The target is the bacterial UPF0213 protein in the ldhD 5' region.

Target sequence: MEAPSENGFYFYVLWCADQTLYTGYTVNLKQRVARHNSGQGAKYTRVPKRRPVQLLYYESFENQHDAMSAEYFFKKQSRKEKLKYLKNNGVIVTTFSH

Starting binder: QIPFPLNIPDPELAEAAYDIAKDVGMEFEDPREAERALRRRLRRYFRSRGVEDAERLAEEIARAYREFLREEQRRRREQ

Backbone model:
Amino acid sequence: MEAPSENGFYFYVLWCADQTLYTGYTVNLKQRVARHNSGQGAKYTRVPKRRPVQLLYYESFENQHDAMSAEYFFKKQSRKEKLKYLKNNGVIVTTFSH
Amino acid sequence: QIPFPLNIPDPELAEAAYDIAKDVGMEFEDPREAERALRRRLRRYFRSRGVEDAERLAEEIARAYREFLREEQRRRREQ
């Protein structure tokens, strides 16, 4: 999924290289994804095995409050619930056994 | 509804403050420890950005975050 380059209020979900999900909020999604991949993002994505990350999903909002609320609600869901939410929005991930 | 409101008009400043708070929430279970850590990190950040009244703003946000954590922990106990 390609990140918008314009400023806004975004809730977003990343697919990490270790097949985990990262949930975040940002005002510039393209910049934020680049910072995650450079290892200068969140503490979670600084771990090398979690990079590169892929943008799986995002939603834009009219204001900071609504975007942060969406991120907070999504983050509290179990992995199963998160994957179901993504599927309901047309996003399916493939997991590989190791 | 959002449990951690930020009274910061600058959207980039608000995003950075929110990121700092998320990191603190991952590091500390005790709300009082989280408040102390968040206040120090926000003060440092706000001063680096030239924010007027950096100490008071950091203190207000950190206190609000402590109350949010206490309420979240209370709800978990009642489940």
């Amino acid at each position: 999924m390609e990140a918008p380059s314009e400023n806004g209020f975004y809730f977003y979900v990343l697919w990490c290289a270790d097949q985990t999900l990262y949930t975040g909020y940002t005002v510039n999604l393209k910049q934020r994804v680049a910072r995650h991949n450079s290892g200068q993002g969140a503490k979670y994505t600084r771990v090398p095995k979690r990079r590169p990350v892929q943008l799986l999903y995002y939603e834009s909002f009219e204001n900071q409050h609504d975007a942060m609320s969406a991120e907070y609600f999504f983050k509290k869901q179990s992995r199963k619930e998160k994957l179901k939410y993504l599927k309901n929005n047309g996003v399916i991930v493939t997991t590989f056994s190791h | 509804q959002i449990p951690f409101p930020l009274n910061i008009p600058d959207p980039e400043l608000a995003e950075a403050a929110y990121d700092i708070a998320k990191d603190v929430g991952m590091e500390f279970e005790d709300p009082r420890e989280a408040e102390r850590a968040l206040r120090r990190r926000l003060r440092r950040y706000f001063r680096s950005r030239g924010v007027e009244d950096a100490e008071r703003l950091a203190e207000e946000i950190a206190r609000a975050y402590r109350e949010f954590l206490r309420e979240e922990q209370r709800r978990r106990r009642e489940q």

All structures here are computed, and each effect on binding is a judgment drawn from a model's assessment of the interface, not a measurement.

The first variant, A14V in the binder's first helix, is predicted to leave binding about the same. A14 only grazes target Q64 and M68, and valine finds no steady partner. The pose shifts: binder M26 reaches target K75, for example, while binder E72 loses its hydrogen bond to target Y72. These changes seem to cancel, and the starting design remains the baseline.

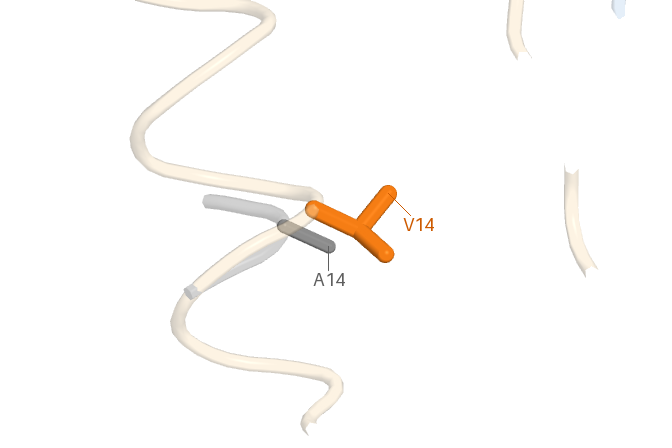
A14V, with the old binder laid onto the new pose and no target residue near enough to draw; close-ups show old side chains in gray, new ones in orange and target residues in blue. Only one of the repeated predictions is pictured each time, with dashes for its possible hydrogen bonds; the discussion ignores those that don't recur across predictions.

Together, P11K, A14R, E15K and E72Q are predicted to impair binding. In the baseline, binder P11 and A14 make only glancing contact, E15 packs against target Y25 and T26 and hydrogen-bonds to T26 and the V27 backbone, and E72 bonds to target Y72. The variant has no reliable pose. Added positive charge near target R32 may be unwelcome, but no edit can be singled out.

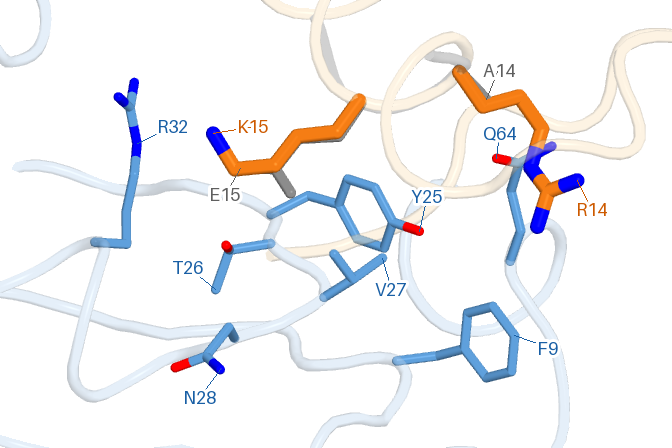
E15K and A14R, overlaid on the baseline pose near target Y25, T26, V27, R32 and Q64.

P3D, in the binder's N-terminal loop, is predicted to be damaging. Proline rests against target Y72, whereas with aspartate the model cannot place the binder with confidence. A small charged group is probably a poor substitute for a nonpolar ring beside an aromatic face.

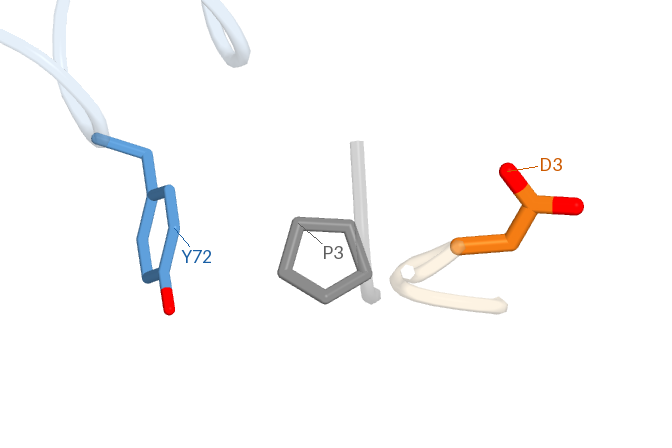
P3D, overlaid on the baseline pose beside target Y72.

Combining P11T, E15D, Y18W and F68L is predicted to diminish binding, and no dependable pose emerges. Binder Y18 normally lies against target Y25, M68 and E71, hydrogen-bonding to the last, while F68 in the third helix meets target Y72. Bulkier tryptophan, the shorter acid at 15 or the lost ring at 68 could each disturb the fit, and their effects cannot be separated from that of P11T.

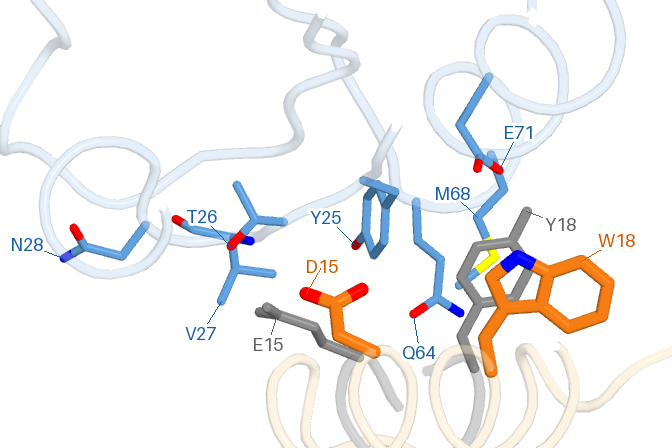
E15D and Y18W, overlaid on the baseline pose near target Y25, T26, M68 and E71.

P31A is predicted to be tolerated, with no real gain. Neither residue at this site in the binder's second helix keeps contact with the target, which likely explains the indifference. The edit is not kept.

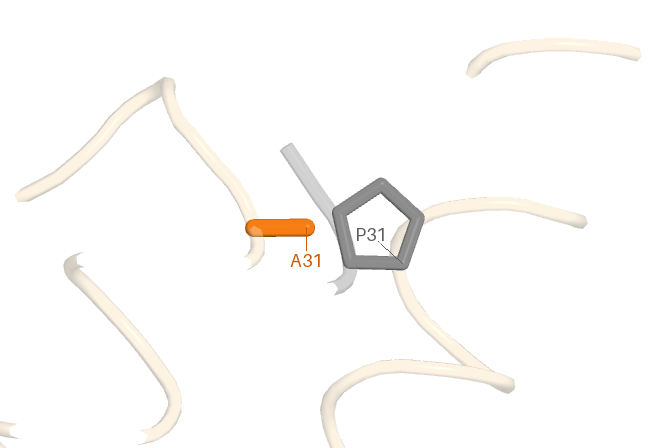
P31A, with no target residue close enough to draw.

With I2T, P3W, A14M and Y18F, predicted binding is essentially unchanged, although the pose moves. Binder W3 takes over the packing on target H65 and M68 that I2 supplied, T2 meets target Q64, and M14 has no lasting contact. F18 still lies against target Y25 and M68 but lacks the hydroxyl that bonded to E71. That bond thus seems dispensable in this combination. The baseline stays.

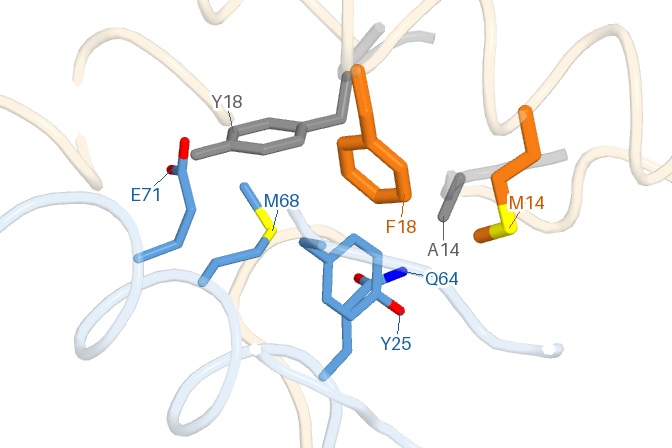
Y18F and A14M with target Y25, Q64, M68 and E71.

M26Y, in the first helix, is predicted to improve binding greatly. Methionine has no steady contact in the baseline, whereas tyrosine packs against target K43 and Y44. Binder D23 also comes to rest on K43 and hydrogen-bonds to its backbone. A flat ring suits both a lysine's hydrocarbon stem and another aromatic ring, so Y26 plausibly anchors this end of the helix. This variant becomes the baseline.

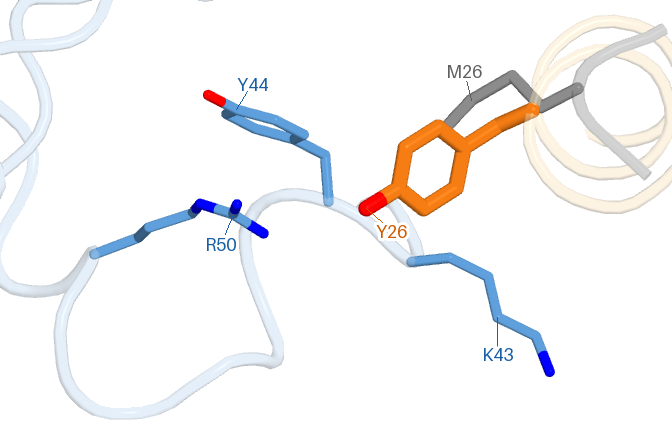
M26Y with target K43, Y44 and R50.

The set I2E, A14G, E15S and E27M is predicted to boost binding. Binder residue 2 gives up its packing on target H65, M68 and S69 and now only brushes H65 and Y72, while neighboring P3 gains M68 and S69. G14 hardly reaches the target. S15 trades glutamate's hydrogen bonds and packing for a contact with target V27, and M27 stays against target K43 without the former salt bridge. Better seating of P3 may contribute, but the contacts do not clearly explain the gain. All four edits enter the baseline.

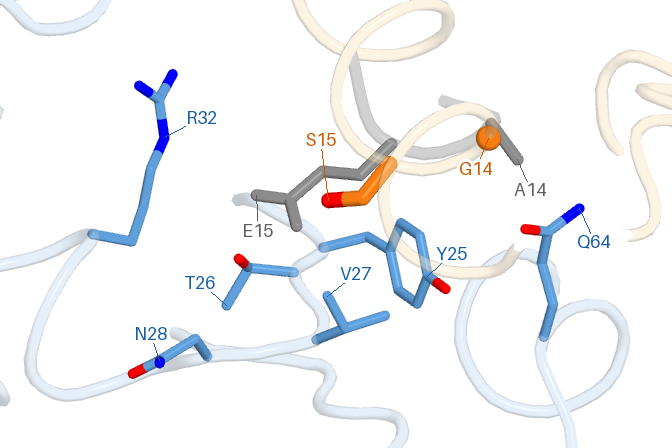
E15S and A14G near target Y25, T26, V27 and Q64.

D19R is predicted to be severely damaging. Binder D19, in the first helix, packs against target R32 and forms a salt bridge with it. Arginine would turn that attraction into repulsion, a likely reason why no credible pose remains.

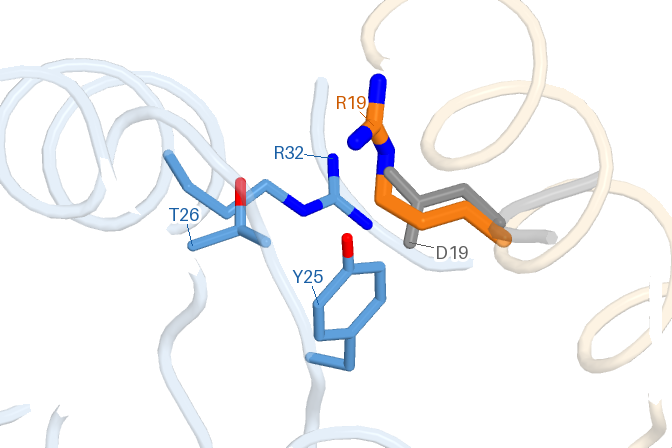
D19R, overlaid on the baseline pose near target Y25, T26 and R32.

Enlarging the ring with Y26W is predicted to impair binding. Tryptophan packs on the same target residues as tyrosine, K43 and Y44, so the contacts leave the loss unexplained. Tyrosine's shape or hydroxyl may simply fit better, and it is retained.

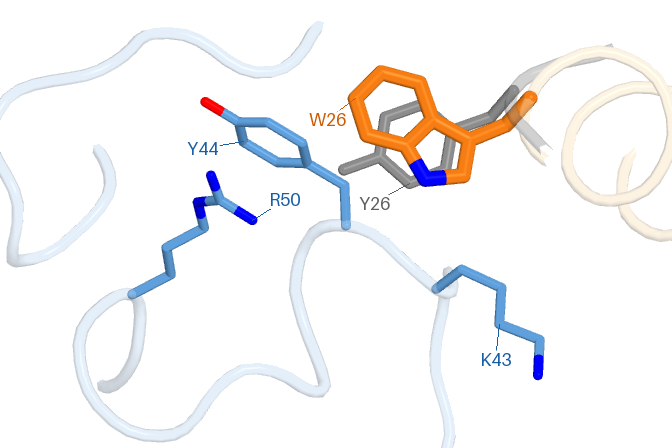
Y26W with target K43, Y44 and R50.

A variant carrying P3E, S15L, D23Y and F68L is predicted to diminish binding sharply. It cannot be placed reliably, and every edit alters an existing contact: binder P3 with target M68, S69 and Y72, S15 with target V27, D23 with target A42 and K43, and F68 with target Y72. An acid at position 3 echoes P3D, but any of the four could be responsible.

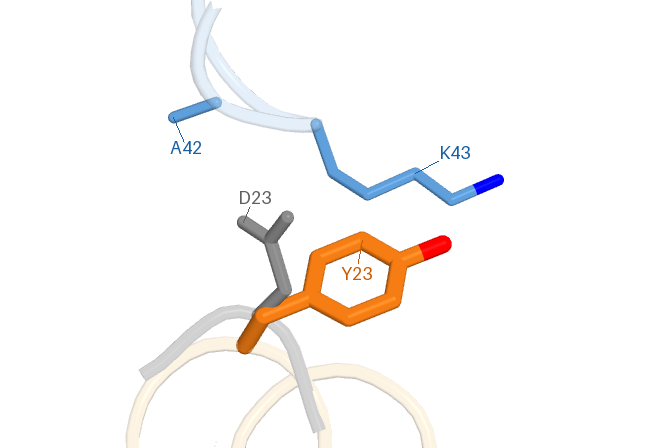
D23Y, overlaid on the baseline pose beside target A42 and K43.

For P11G, the prediction is strongly impaired binding. Binder P11 now packs against target F9, and the glycine variant has no trustworthy pose. Glycine removes the nonpolar ring and frees the backbone near the start of the first helix, either of which could matter.

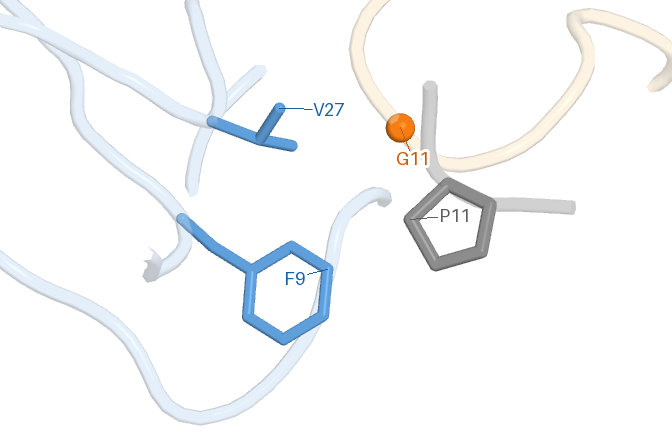
P11G with target F9 and V27.

F68G is predicted to do great damage to binding. The binder's phenylalanine lies against target Y72, and without it the model settles on no convincing arrangement. Besides erasing an aromatic contact, glycine may destabilize the third helix.

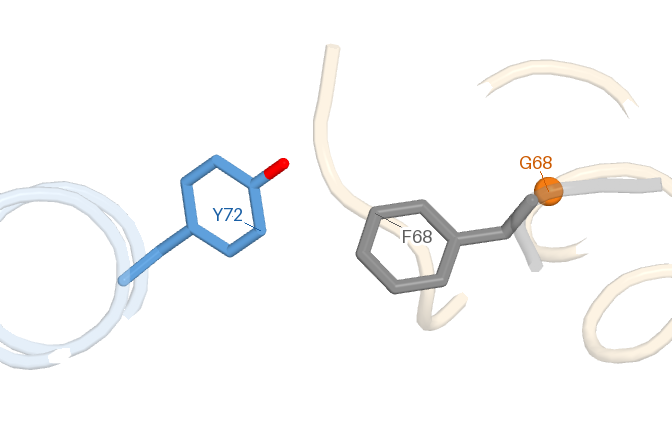
F68G with target Y72.

The edit S15N is predicted to impair binding heavily. Binder S15 fits against target V27, while asparagine leaves the pose uncertain. Size alone is an unlikely explanation, since the larger glutamate sat here in earlier baselines. The amide's shape, or its weaker preference for helices, may suit the present arrangement poorly.

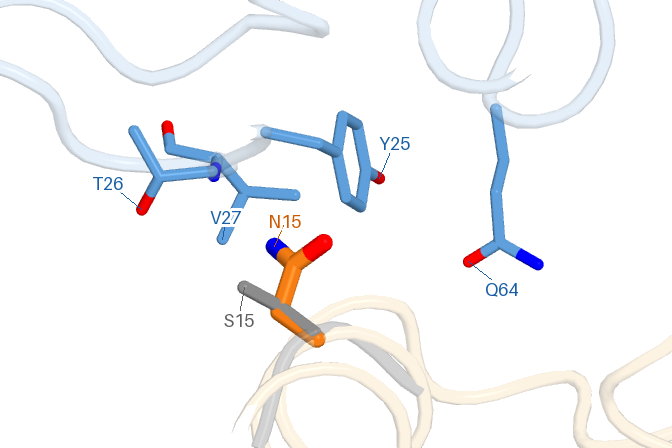
S15N, overlaid on the baseline pose near target Y25, T26, V27 and Q64.

E72G is predicted to diminish binding substantially. In the baseline, this third-helix glutamate packs on and hydrogen-bonds to target Y72 and forms a salt bridge with target K76. Glycine can do none of this and may loosen the helix too; no well-defined pose results.

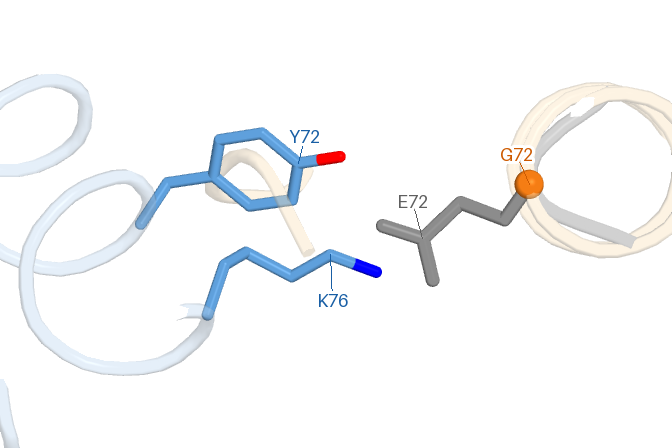
E72G, overlaid on the baseline pose beside target Y72 and K76.

At the same position, E72Q is predicted to impair binding, though less than glycine. Glutamine preserves the hydrogen bond to target Y72 but loses the packing there and the salt bridge to target K76. Binder P3 also slips off Y72. Because the two side chains are similar in size, the negative charge appears to matter, and E72 stays.

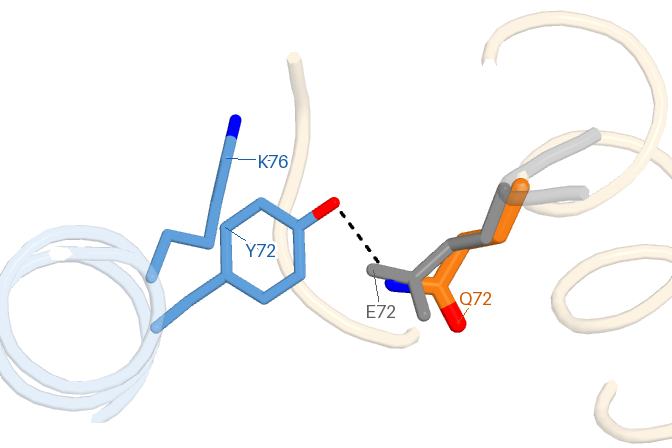
E72Q with target Y72 and K76.

E2S, in the N-terminal loop, is predicted to be advantageous. Glutamate only skims target H65 and Y72, and serine just skims Y72, so no new contact accounts for the gain. A small neutral residue may let the loop settle more easily. The edit is kept.

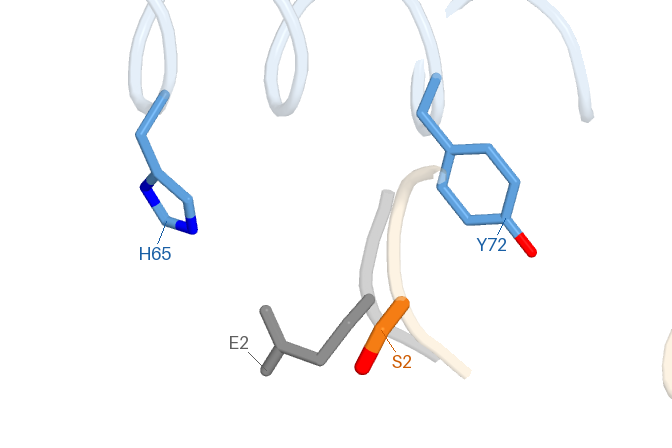
E2S with target H65 and Y72.

This variant is the best design overall and is predicted to bind far better than the start, with a confidently modelled interface. It differs by I2S, A14G, E15S, M26Y and E27M.

Final binder: QSPFPLNIPDPELGSAAYDIAKDVGYMFEDPREAERALRRRLRRYFRSRGVEDAERLAEEIARAYREFLREEQRRRREQ

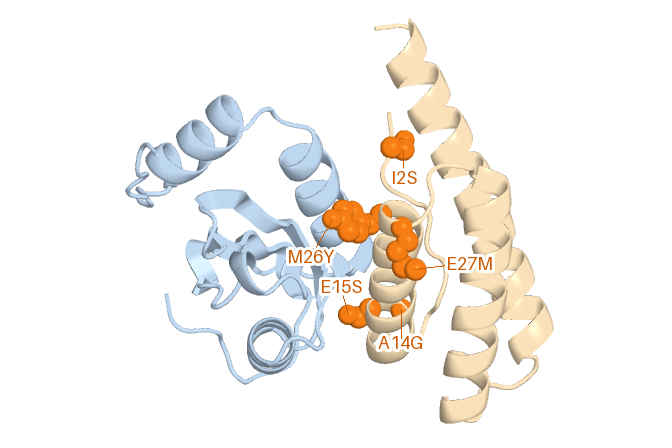
The final complex, with the target in pale blue, the binder in pale orange and side chains that differ from the start as orange spheres.

The predictions favor a first helix with tyrosine at 26 against target K43 and Y44, preferred over methionine or tryptophan, and an acid at 19 facing target R32. They also favor proline at 11 on target F9 and, in the final setting, serine at 15 on target V27. Binder Y18 covers target Y25 and M68, K22 pairs with target E71, and D23 and M27 meet target K43, although none of these is tested alone.

Target Y72 is the other focus, and the models favor surrounding it with binder P3, F68 and E72, whose charge also engages target K76. Position 2 does best with a small neutral side chain, while 14 and 31 contribute little direct contact. The predictions argue against positive charge at 19, an acid at 3, asparagine at 15, loss of the charge at 72, and glycine at 11, 68 or 72.